# A nanobody against an archaeal NifU-type protein

The target is an archaeal protein with a NifU N-terminal domain, a family associated with iron–sulfur cluster assembly. The site spans an acidic helix, neighbouring helices and adjoining loops.

Target sequence: MKTDSIYKEELMDIYSEKLNFGKLKNKTNSGTLKNPGCEDEFTLELDIKKGKINDAKFHGTGCVISTVSVSVLTEKIKGMDLENAKKLTKKDLDHLLGIEIIPTRIKCELLSLEILKRIK

Starting nanobody: QVKLQESGGGLVQPGGSLRLSCASSVPVSSILSTGWYRQAPGKQRELVAGISRSGILHYADSVKGRFTISRDDAKNTVFLQMNSLTTEDTAVYYCNAFASSGGRIKLYWGQGTQVTVSS

Folding the sequences together gives this model.
């Protein structure tokens, strides 16, 4: 509970901005995944042109950690080759989030990366 | 608008040291996360070292024990001390920041500074 409060303080700027939340006008690819055992469910939408991610947005519901993780992932992958974007790791997310996610929240954090890896 | 200016790159012999600097147009203590990436010819850009607003550090395995990231809040500057350099460290080094500007959080990049390790 104290750990969750600390995460909220570090992440609230990202969360309150609703960074990249929404639907793409020119979506070409998407993926949806739900975390087992919790309420997190997100759809990641990509506008891919010649293997490069031109734009990215997401929508769905989840906890603060899963939501901000998808937010920062969508910002990071803009301009990347899709294949290189799928190689991003937990360390990349932790750096962007500015924190190290505790073990009990790792599934919330990694949902974003799992969605991305499943997009064809 | 967040502006990042790298300096300190150059040519150095193997085993040598360099110190990179990244000057920020905003207080570095207010940036959510900042750090250094590098890109060698023909390779993808990779995270080298990062430091969060709260002081949490991240290092790539290939640089642990040789590189040290630090932050000087009074100078609004992030540093990368690079020791025991090898030819495999040759790359353009980019400073980045994840920060708010104009009410929107974005990922900002510097222009890059060349580091060349050659005998």
């Amino acid at each position: 509970m104290k750990t969750d409060s600390i995460y909220k303080e570090e992440l609230m700027d990202i969360y309150s901005e609703k960074l990249n939340f929404g639907k793409l006008k020119n979506k070409t690819n998407s993926g949806t995944l739900k975390n087992p055992g919790c309420e997190d469910e997100f759809t990641l939408e990509l506008d891919i042109k010649k293997g490069k991610i031109n734009d990215a947005k997401f929508h769905g519901t989840g906890c603060v950690i899963s939501t901000v993780s998808v937010s920062v992932l969508t910002e990071k992958i803009k301009g990347m080759d899709l294949e290189n974007a799928k190689k991003l790791t937990k360390k990349d997310l932790d750096h962007l989030l500015g924190i190290e996610i505790i073990p009990t929240r790792i599934k919330c954090e990694l949902l974003s990366l799992e969605i991305l890896k499943r997009i064809k | 608008q967040v502006k990042l200016q790298e300096s300190g790159g150059g040519l150095v012999q193997p085993g040598g040291s360099l110190r990179l600097s990244c000057a920020s147009s905003v207080p570095v203590s207010s940036i959510l996360s900042t750090g250094w990436y590098r890109q060698a010819p023909g390779k993808q850009r990779e995270l080298v070292a990062g430091i969060s607003r709260s002081g949490i550090l991240h290092y790539a395995d290939s640089v642990k024990g040789r590189f040290t990231i630090s932050r000087d809040d009074a100078k609004n500057t992030v540093f990368l001390q690079m020791n025991s350099l090898t030819t495999e460290d040759t790359a353009v080094y980019y400073c980045n920041a994840f920060a708010s500007s104009g009410g929107r959080i974005k990922l900002y990049w510097g222009q890059g500074t060349q580091v060349t390790v050659s005998s």

Numbering runs sequentially along each chain, not by an antibody scheme. All structures and effects here are computed predictions about the interface, not measurements. Each step mutates the baseline, the best design so far.

## CDR3 and the acidic helix

Problem: Ser100 in the binder's CDR3 has no steady contact with the target. What does S100R do?

Solution: Predicted affinity increases, and S100R enters the baseline. Arg100 forms a salt bridge with the target's Glu17, while the binder's Phe98 gains contact with the target's Leu96. Either the charge pairing or the altered packing could contribute.

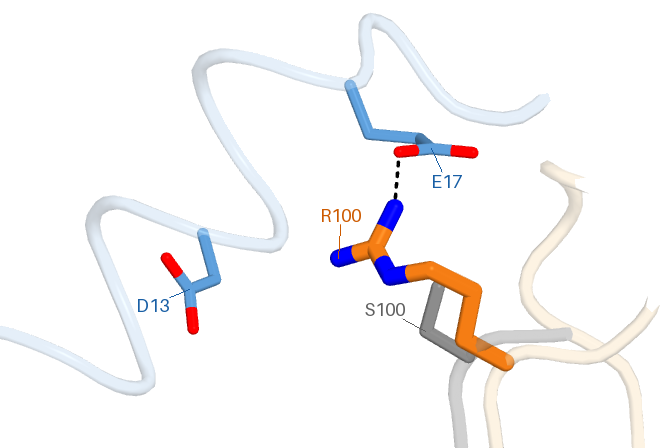
S100R beside the target's Asp13 and Glu17, with the old side chain gray, the new one orange and target residues blue. In every panel, a dashed line is a polar contact in that particular model; some don't hold up in repeat predictions, and the text doesn't count them.

Problem: The binder's Arg100 now pairs with the target's Glu17. What happens with R100H?

Solution: The mutation is predicted to be neutral, so arginine stays. Histidine hydrogen-bonds to Glu17, and the backbone of the binder's Leu107 gains a hydrogen bond to the target's Glu75. The salt bridge itself seems dispensable.

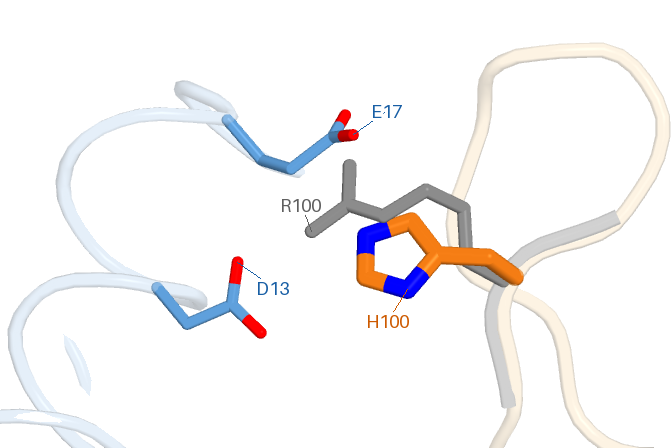
R100H with the target's Asp13 and Glu17.

## CDR1 and neighbouring CDR2

Problem: The binder's Ser33 lies against the target's His95 and hydrogen-bonds to its backbone. How does S33L fare?

Solution: It is predicted to be strongly deleterious and is dropped. No reliable binding arrangement emerges. Leucine has no hydroxyl to offer the backbone and is probably too bulky here.

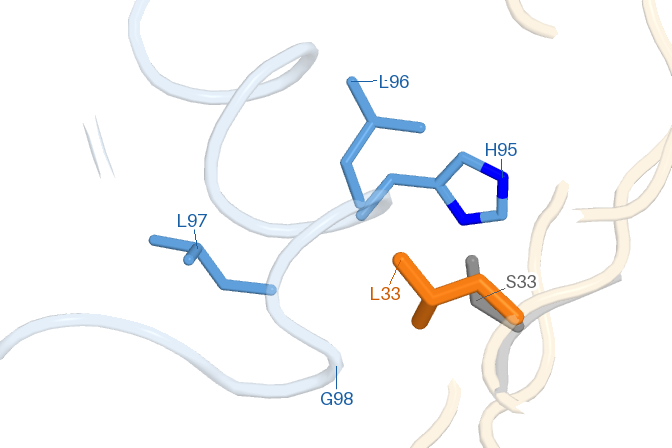
S33L laid onto the earlier design's pose, with the target's His95, Leu96, Leu97 and Gly98.

Problem: Next door, the binder's Leu32 only grazes the target's Glu10. What follows from L32R?

Solution: Predicted affinity increases, and the baseline becomes S100R+L32R. Arg32 forms salt bridges with the target's Glu10 and Asp13, hydrogen-bonds to the Glu10 backbone and packs against Ile14. The binder's Ile105 gains a backbone hydrogen bond to the target's Glu17, though the binder's Arg53 stops packing against Glu10. Arginine probably suits this helix because its charged tip meets the acids while its stem covers a nonpolar neighbour.

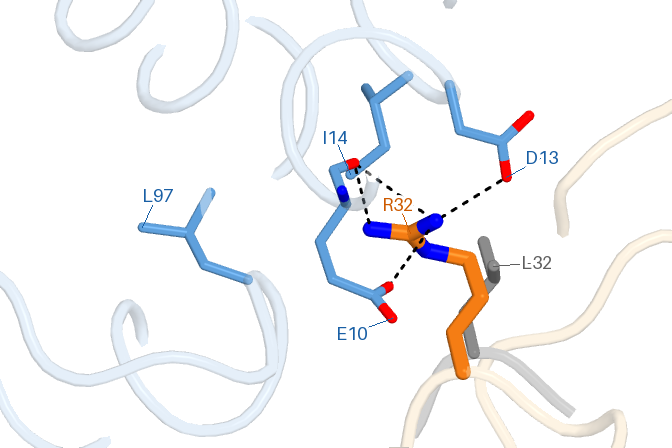
L32R with the target's Glu10, Asp13, Ile14 and Leu97.

Problem: The binder's Gly35 makes only glancing contact with the target's His95. What is the effect of G35L?

Solution: Predicted affinity decreases sharply, and glycine stays. The variant cannot be placed on the target with confidence. A leucine likely intrudes on space needed for His95, so sparse contact need not mean spare room.

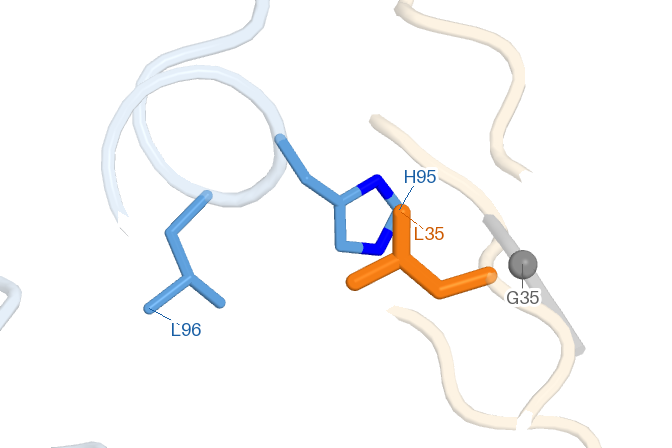
G35L laid onto the earlier design's pose, with the target's His95 and Leu96.

Problem: In CDR2, the binder's Arg53 forms a salt bridge with the target's Glu10. What does R53K change?

Solution: Predicted affinity is essentially unchanged, and the baseline stands. Lysine finds no lasting partner. The binder's Tyr37 and Leu107 gain contact with the target's Lys76 and Leu96, respectively, while its Ile105 leaves the target's Ile14. The bridge may be worth little, or these shifts may offset its loss.

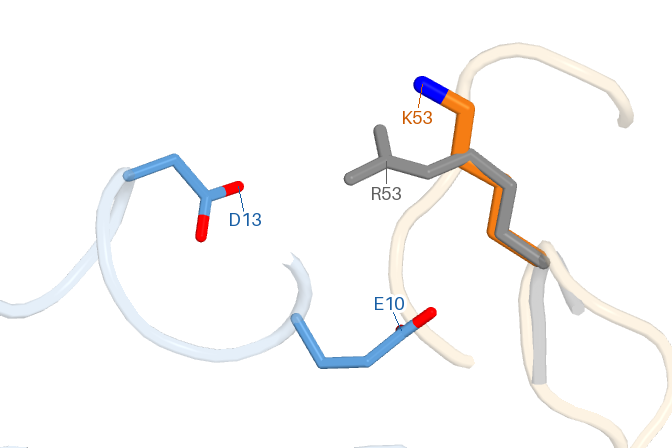
R53K with the target's Glu10 and Asp13.

Problem: The binder's Gly50 just brushes the target's His95. Where does G50Y lead?

Solution: It is predicted to be highly deleterious and is rejected. Tyrosine packs against the target's Asp94 and His95, and CDR3 gains some packing too. However, the binder's His58 loses the target's Asp94, and its Tyr59 loses a backbone hydrogen bond to the target's Lys91. The ring probably wedges this part of the interface apart.

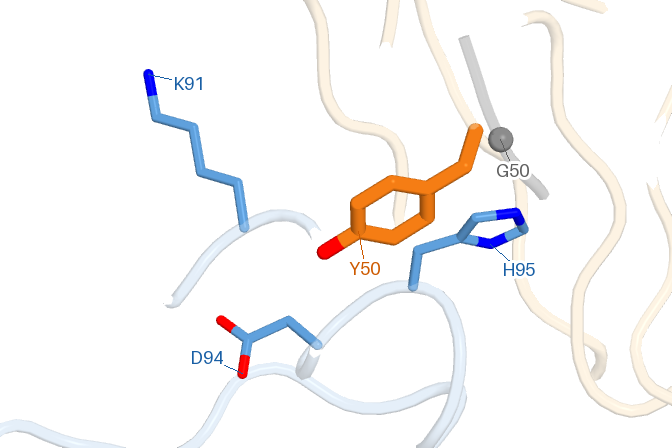
G50Y with the target's Lys91, Asp94 and His95.

## Around the target's Lys76 and Leu96

Problem: The binder's Leu107 rests against the target's Glu75 and Lys76. How does the design respond to L107G?

Solution: Predicted affinity decreases steeply, so leucine is retained. No dependable pose is found. Even charged residues have nonpolar stems, and removing the side chain that covers them probably costs an anchor, while glycine may also loosen CDR3.

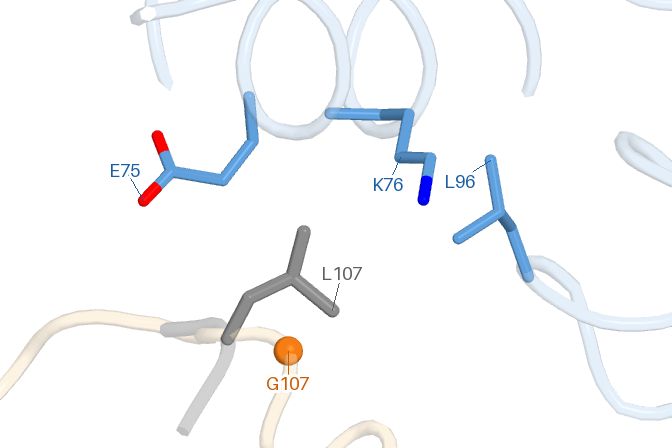
L107G with the target's Glu75, Lys76 and Leu96.

Problem: The binder's Ser33 still touches the target's His95 and bonds to its backbone. What does S33L do with Arg32 now beside it?

Solution: The mutation is again predicted to be strongly deleterious and is discarded. This time a pose emerges, with leucine against the target's Leu96, but the serine's hydrogen bond is gone. The binder's Ser52 also loses its hold on the target's Gly98, and its Tyr59 loses the bond to the target's Lys91. Extra bulk appears to push CDR2 out of position.

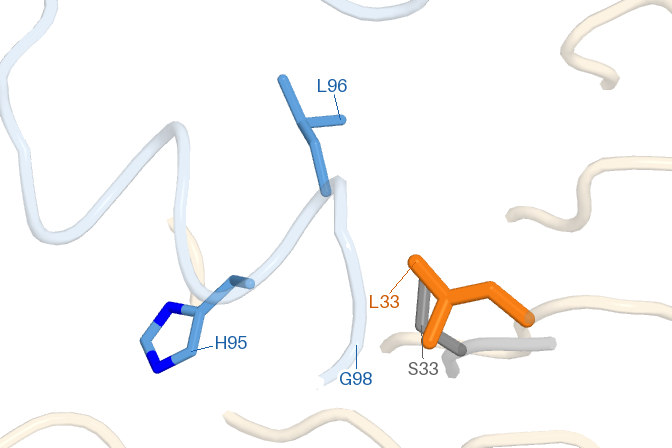
S33L with the target's His95, Leu96 and Gly98.

Problem: The binder's Phe98 packs against the target's Leu19, Val72 and Leu96. What comes of F98Y?

Solution: A large decrease in predicted affinity follows, and phenylalanine stays. The model offers no trustworthy complex. The nonpolar patch likely fits phenylalanine closely, leaving an added hydroxyl without room or a partner.

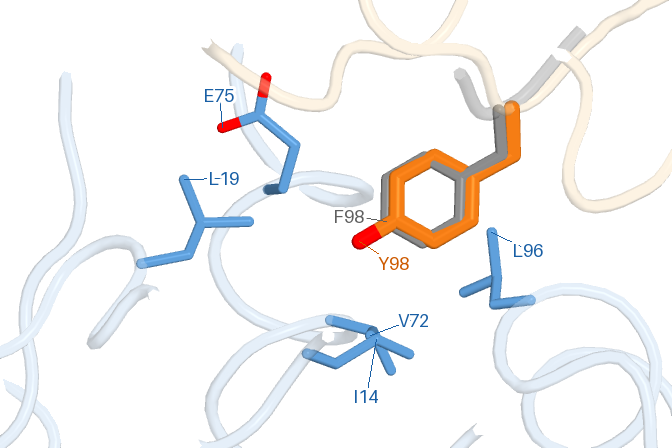
F98Y with the target's Ile14, Leu19, Val72, Glu75 and Leu96.

## The CDR2 and CDR3 loops

Problem: The binder's Ile56 lightly touches the target's Gly98. What happens with I56G?

Solution: The change is predicted to be deleterious and is not kept. Glycine makes no steady contact. Elsewhere, the binder's Asn96 gains a hydrogen bond to the target's His95, and its Gln44 stops packing against the target's Asn84. Isoleucine may help shape CDR2 or shield the target's loop.

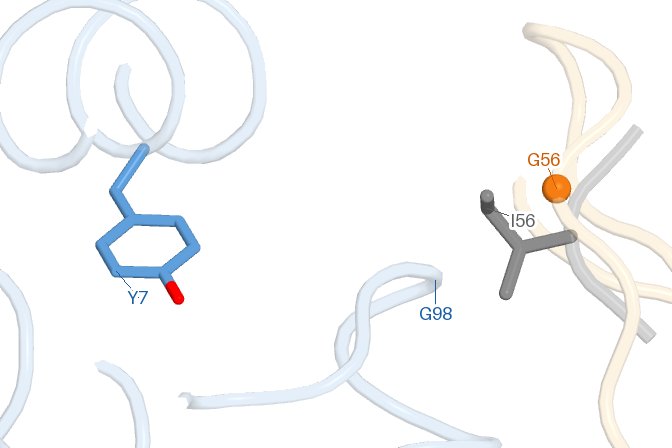
I56G with the target's Tyr7 and Gly98.

Problem: In the current baseline, the binder's Arg100 bridges to the target's Asp13 and Glu17. How does R100G compare?

Solution: It is predicted to be neutral, and Arg100 remains. Both bridges vanish, as does the one from the binder's Arg53 to the target's Glu10. With histidine and glycine each tolerated, charge alone is an unconvincing explanation for the gain from S100R. Arg32, added since, may also make these bridges redundant.

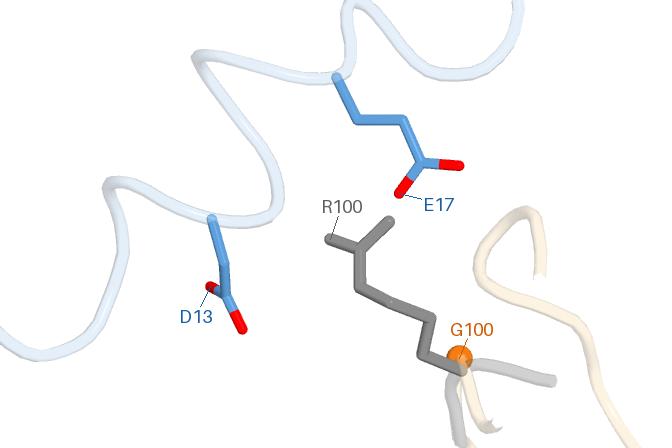
R100G with the target's Asp13 and Glu17.

Problem: The binder's Gly103 scarcely reaches the target's Glu17. What does G103L bring?

Solution: Predicted affinity decreases, and the baseline keeps glycine. Leucine gets no better purchase on Glu17, while the binder's Arg53 and Ile105 lose contacts with the target's Glu10 and Ile14, respectively. Glycine may permit a bend in CDR3 that leucine resists.

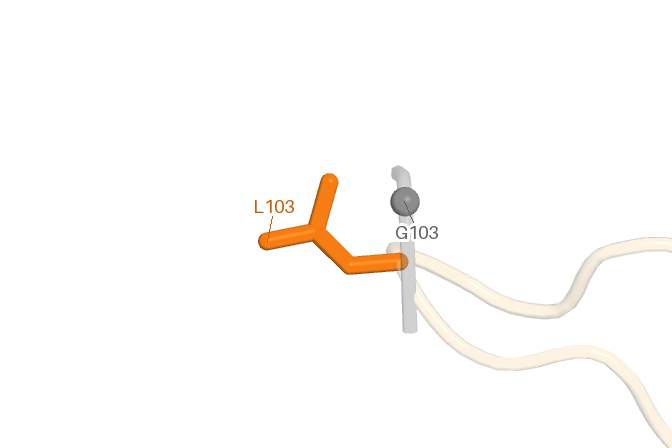
G103L, with no target residue near enough to be drawn.

Problem: The binder's Ile105 packs against the target's Ile14 and Glu17, with a backbone hydrogen bond to the latter. What is the effect of I105L?

Solution: This mutation is predicted to be beneficial and joins the baseline. Leucine keeps the same contacts, but the binder's neighbouring Arg104 now packs against the target's Leu19 and hydrogen-bonds to Asn20. Moving the side chain's branch away from the backbone may let CDR3 settle closer.

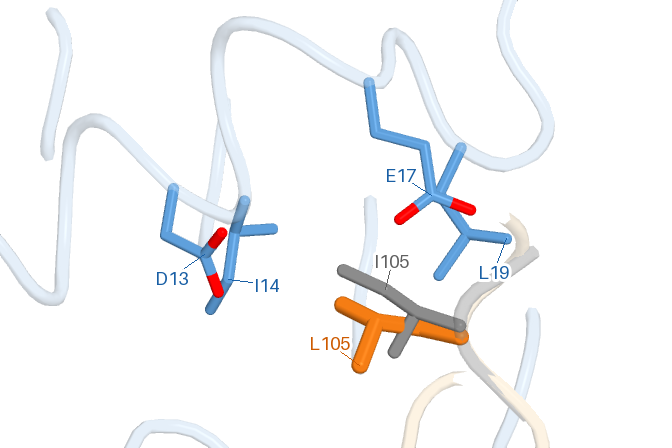
I105L with the target's Asp13, Ile14, Glu17 and Leu19.

## The target's His95–Gly98 stretch

Problem: The binder's Phe98 now sits against the target's Val72 and Leu96. How does F98V fare?

Solution: Predicted affinity decreases greatly, and the mutation is dropped. Valine touches the target's His95 and Leu96 but not Val72. Despite a few gains elsewhere, the binder's Arg104 loses the target's Leu19 and Asn20, and its Arg53 loses the target's Asp13. Together with F98Y, this suggests that the patch needs a side chain both large and nonpolar.

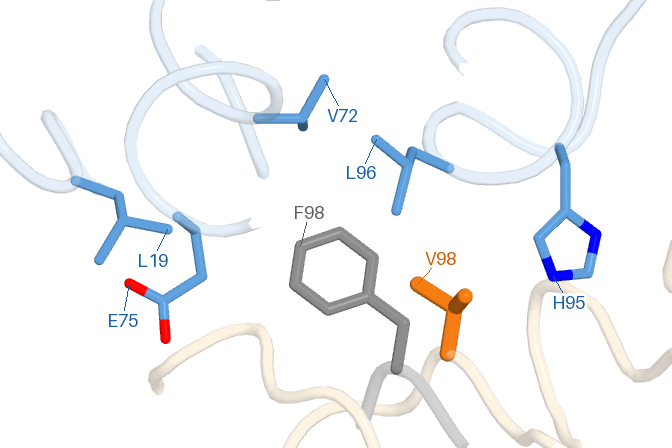
F98V with the target's Leu19, Val72, Glu75, His95 and Leu96.

Problem: The binder's Ser52 packs against the target's Gly98 and hydrogen-bonds to its backbone. What does S52I do?

Solution: It is predicted to be strongly deleterious, so serine stays. Isoleucine still touches Gly98 but cannot make the hydrogen bond. Contacts shift widely, with the binder's Ile56, for example, leaving the target's Ile99. The lost hydroxyl and added bulk probably both matter.

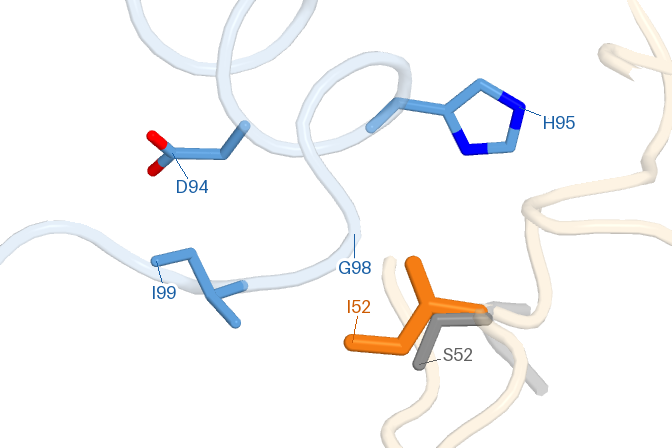
S52I with the target's Asp94, His95, Gly98 and Ile99.

Problem: Starting from the same contact between the binder's Ser52 and the target's Gly98, what happens with S52M?

Solution: Predicted affinity decreases sharply, and the baseline is unchanged. Methionine reaches the target's Asp94, Gly98, Ile99 and Glu100, and the binder's Ser54 gains a backbone hydrogen bond to Gly98. Yet the Ser52 bond disappears, and the binder's Arg32, Ile56 and His58 each lose a contact. Broader packing apparently cannot replace a snug hydroxyl.

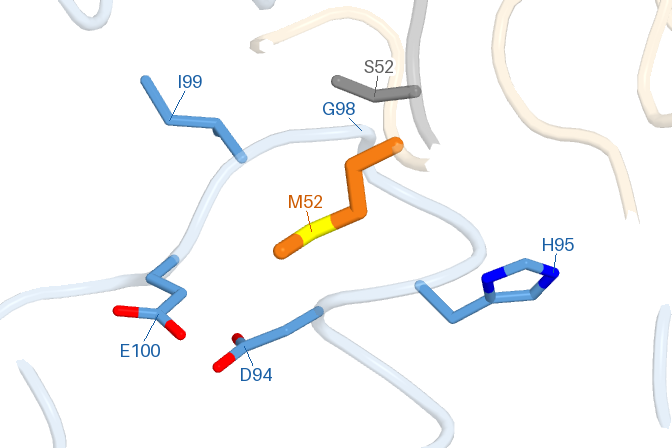
S52M with the target's Asp94, His95, Gly98, Ile99 and Glu100.

## The whole interface

The best design is L32R+S100R+I105L. Its predicted affinity is far higher than the starting nanobody's, and its interface is modelled with confidence.

Final nanobody: QVKLQESGGGLVQPGGSLRLSCASSVPVSSIRSTGWYRQAPGKQRELVAGISRSGILHYADSVKGRFTISRDDAKNTVFLQMNSLTTEDTAVYYCNAFARSGGRLKLYWGQGTQVTVSS

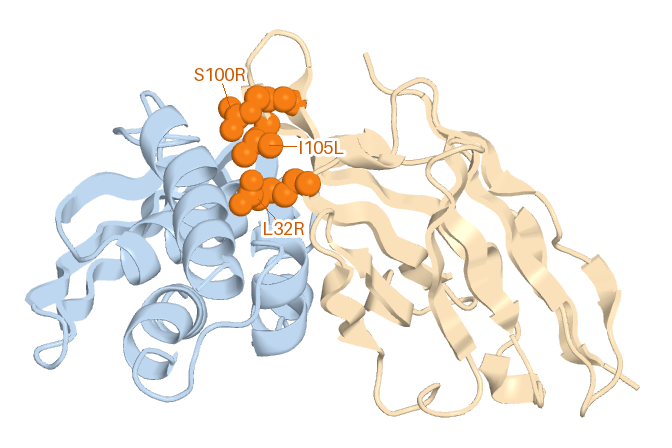
The final complex, with the target pale blue, the binder pale orange and the side chains that differ from the start as orange spheres.

Against the target's acidic helix, the predictions favor arginine at binder position 32, pairing with Glu10 and Asp13 while covering Ile14. They also prefer leucine to isoleucine at binder position 105. The binder's salt bridges from positions 53 and 100 appear less important.

For nonpolar packing, they favor the binder's Phe98 against the target's Val72 and Leu96, and its Leu107 against the target's Glu75 and Lys76. Along the target's His95–Gly98 stretch, they favor small residues in the binder: Ser33 and Ser52 to bond to the backbone, and Gly35 and Gly50 to leave room.

The predictions argue against adding bulk at those four small positions or at the binder's Gly103, shrinking Phe98 or giving it a hydroxyl, and stripping the side chain from Ile56 or Leu107.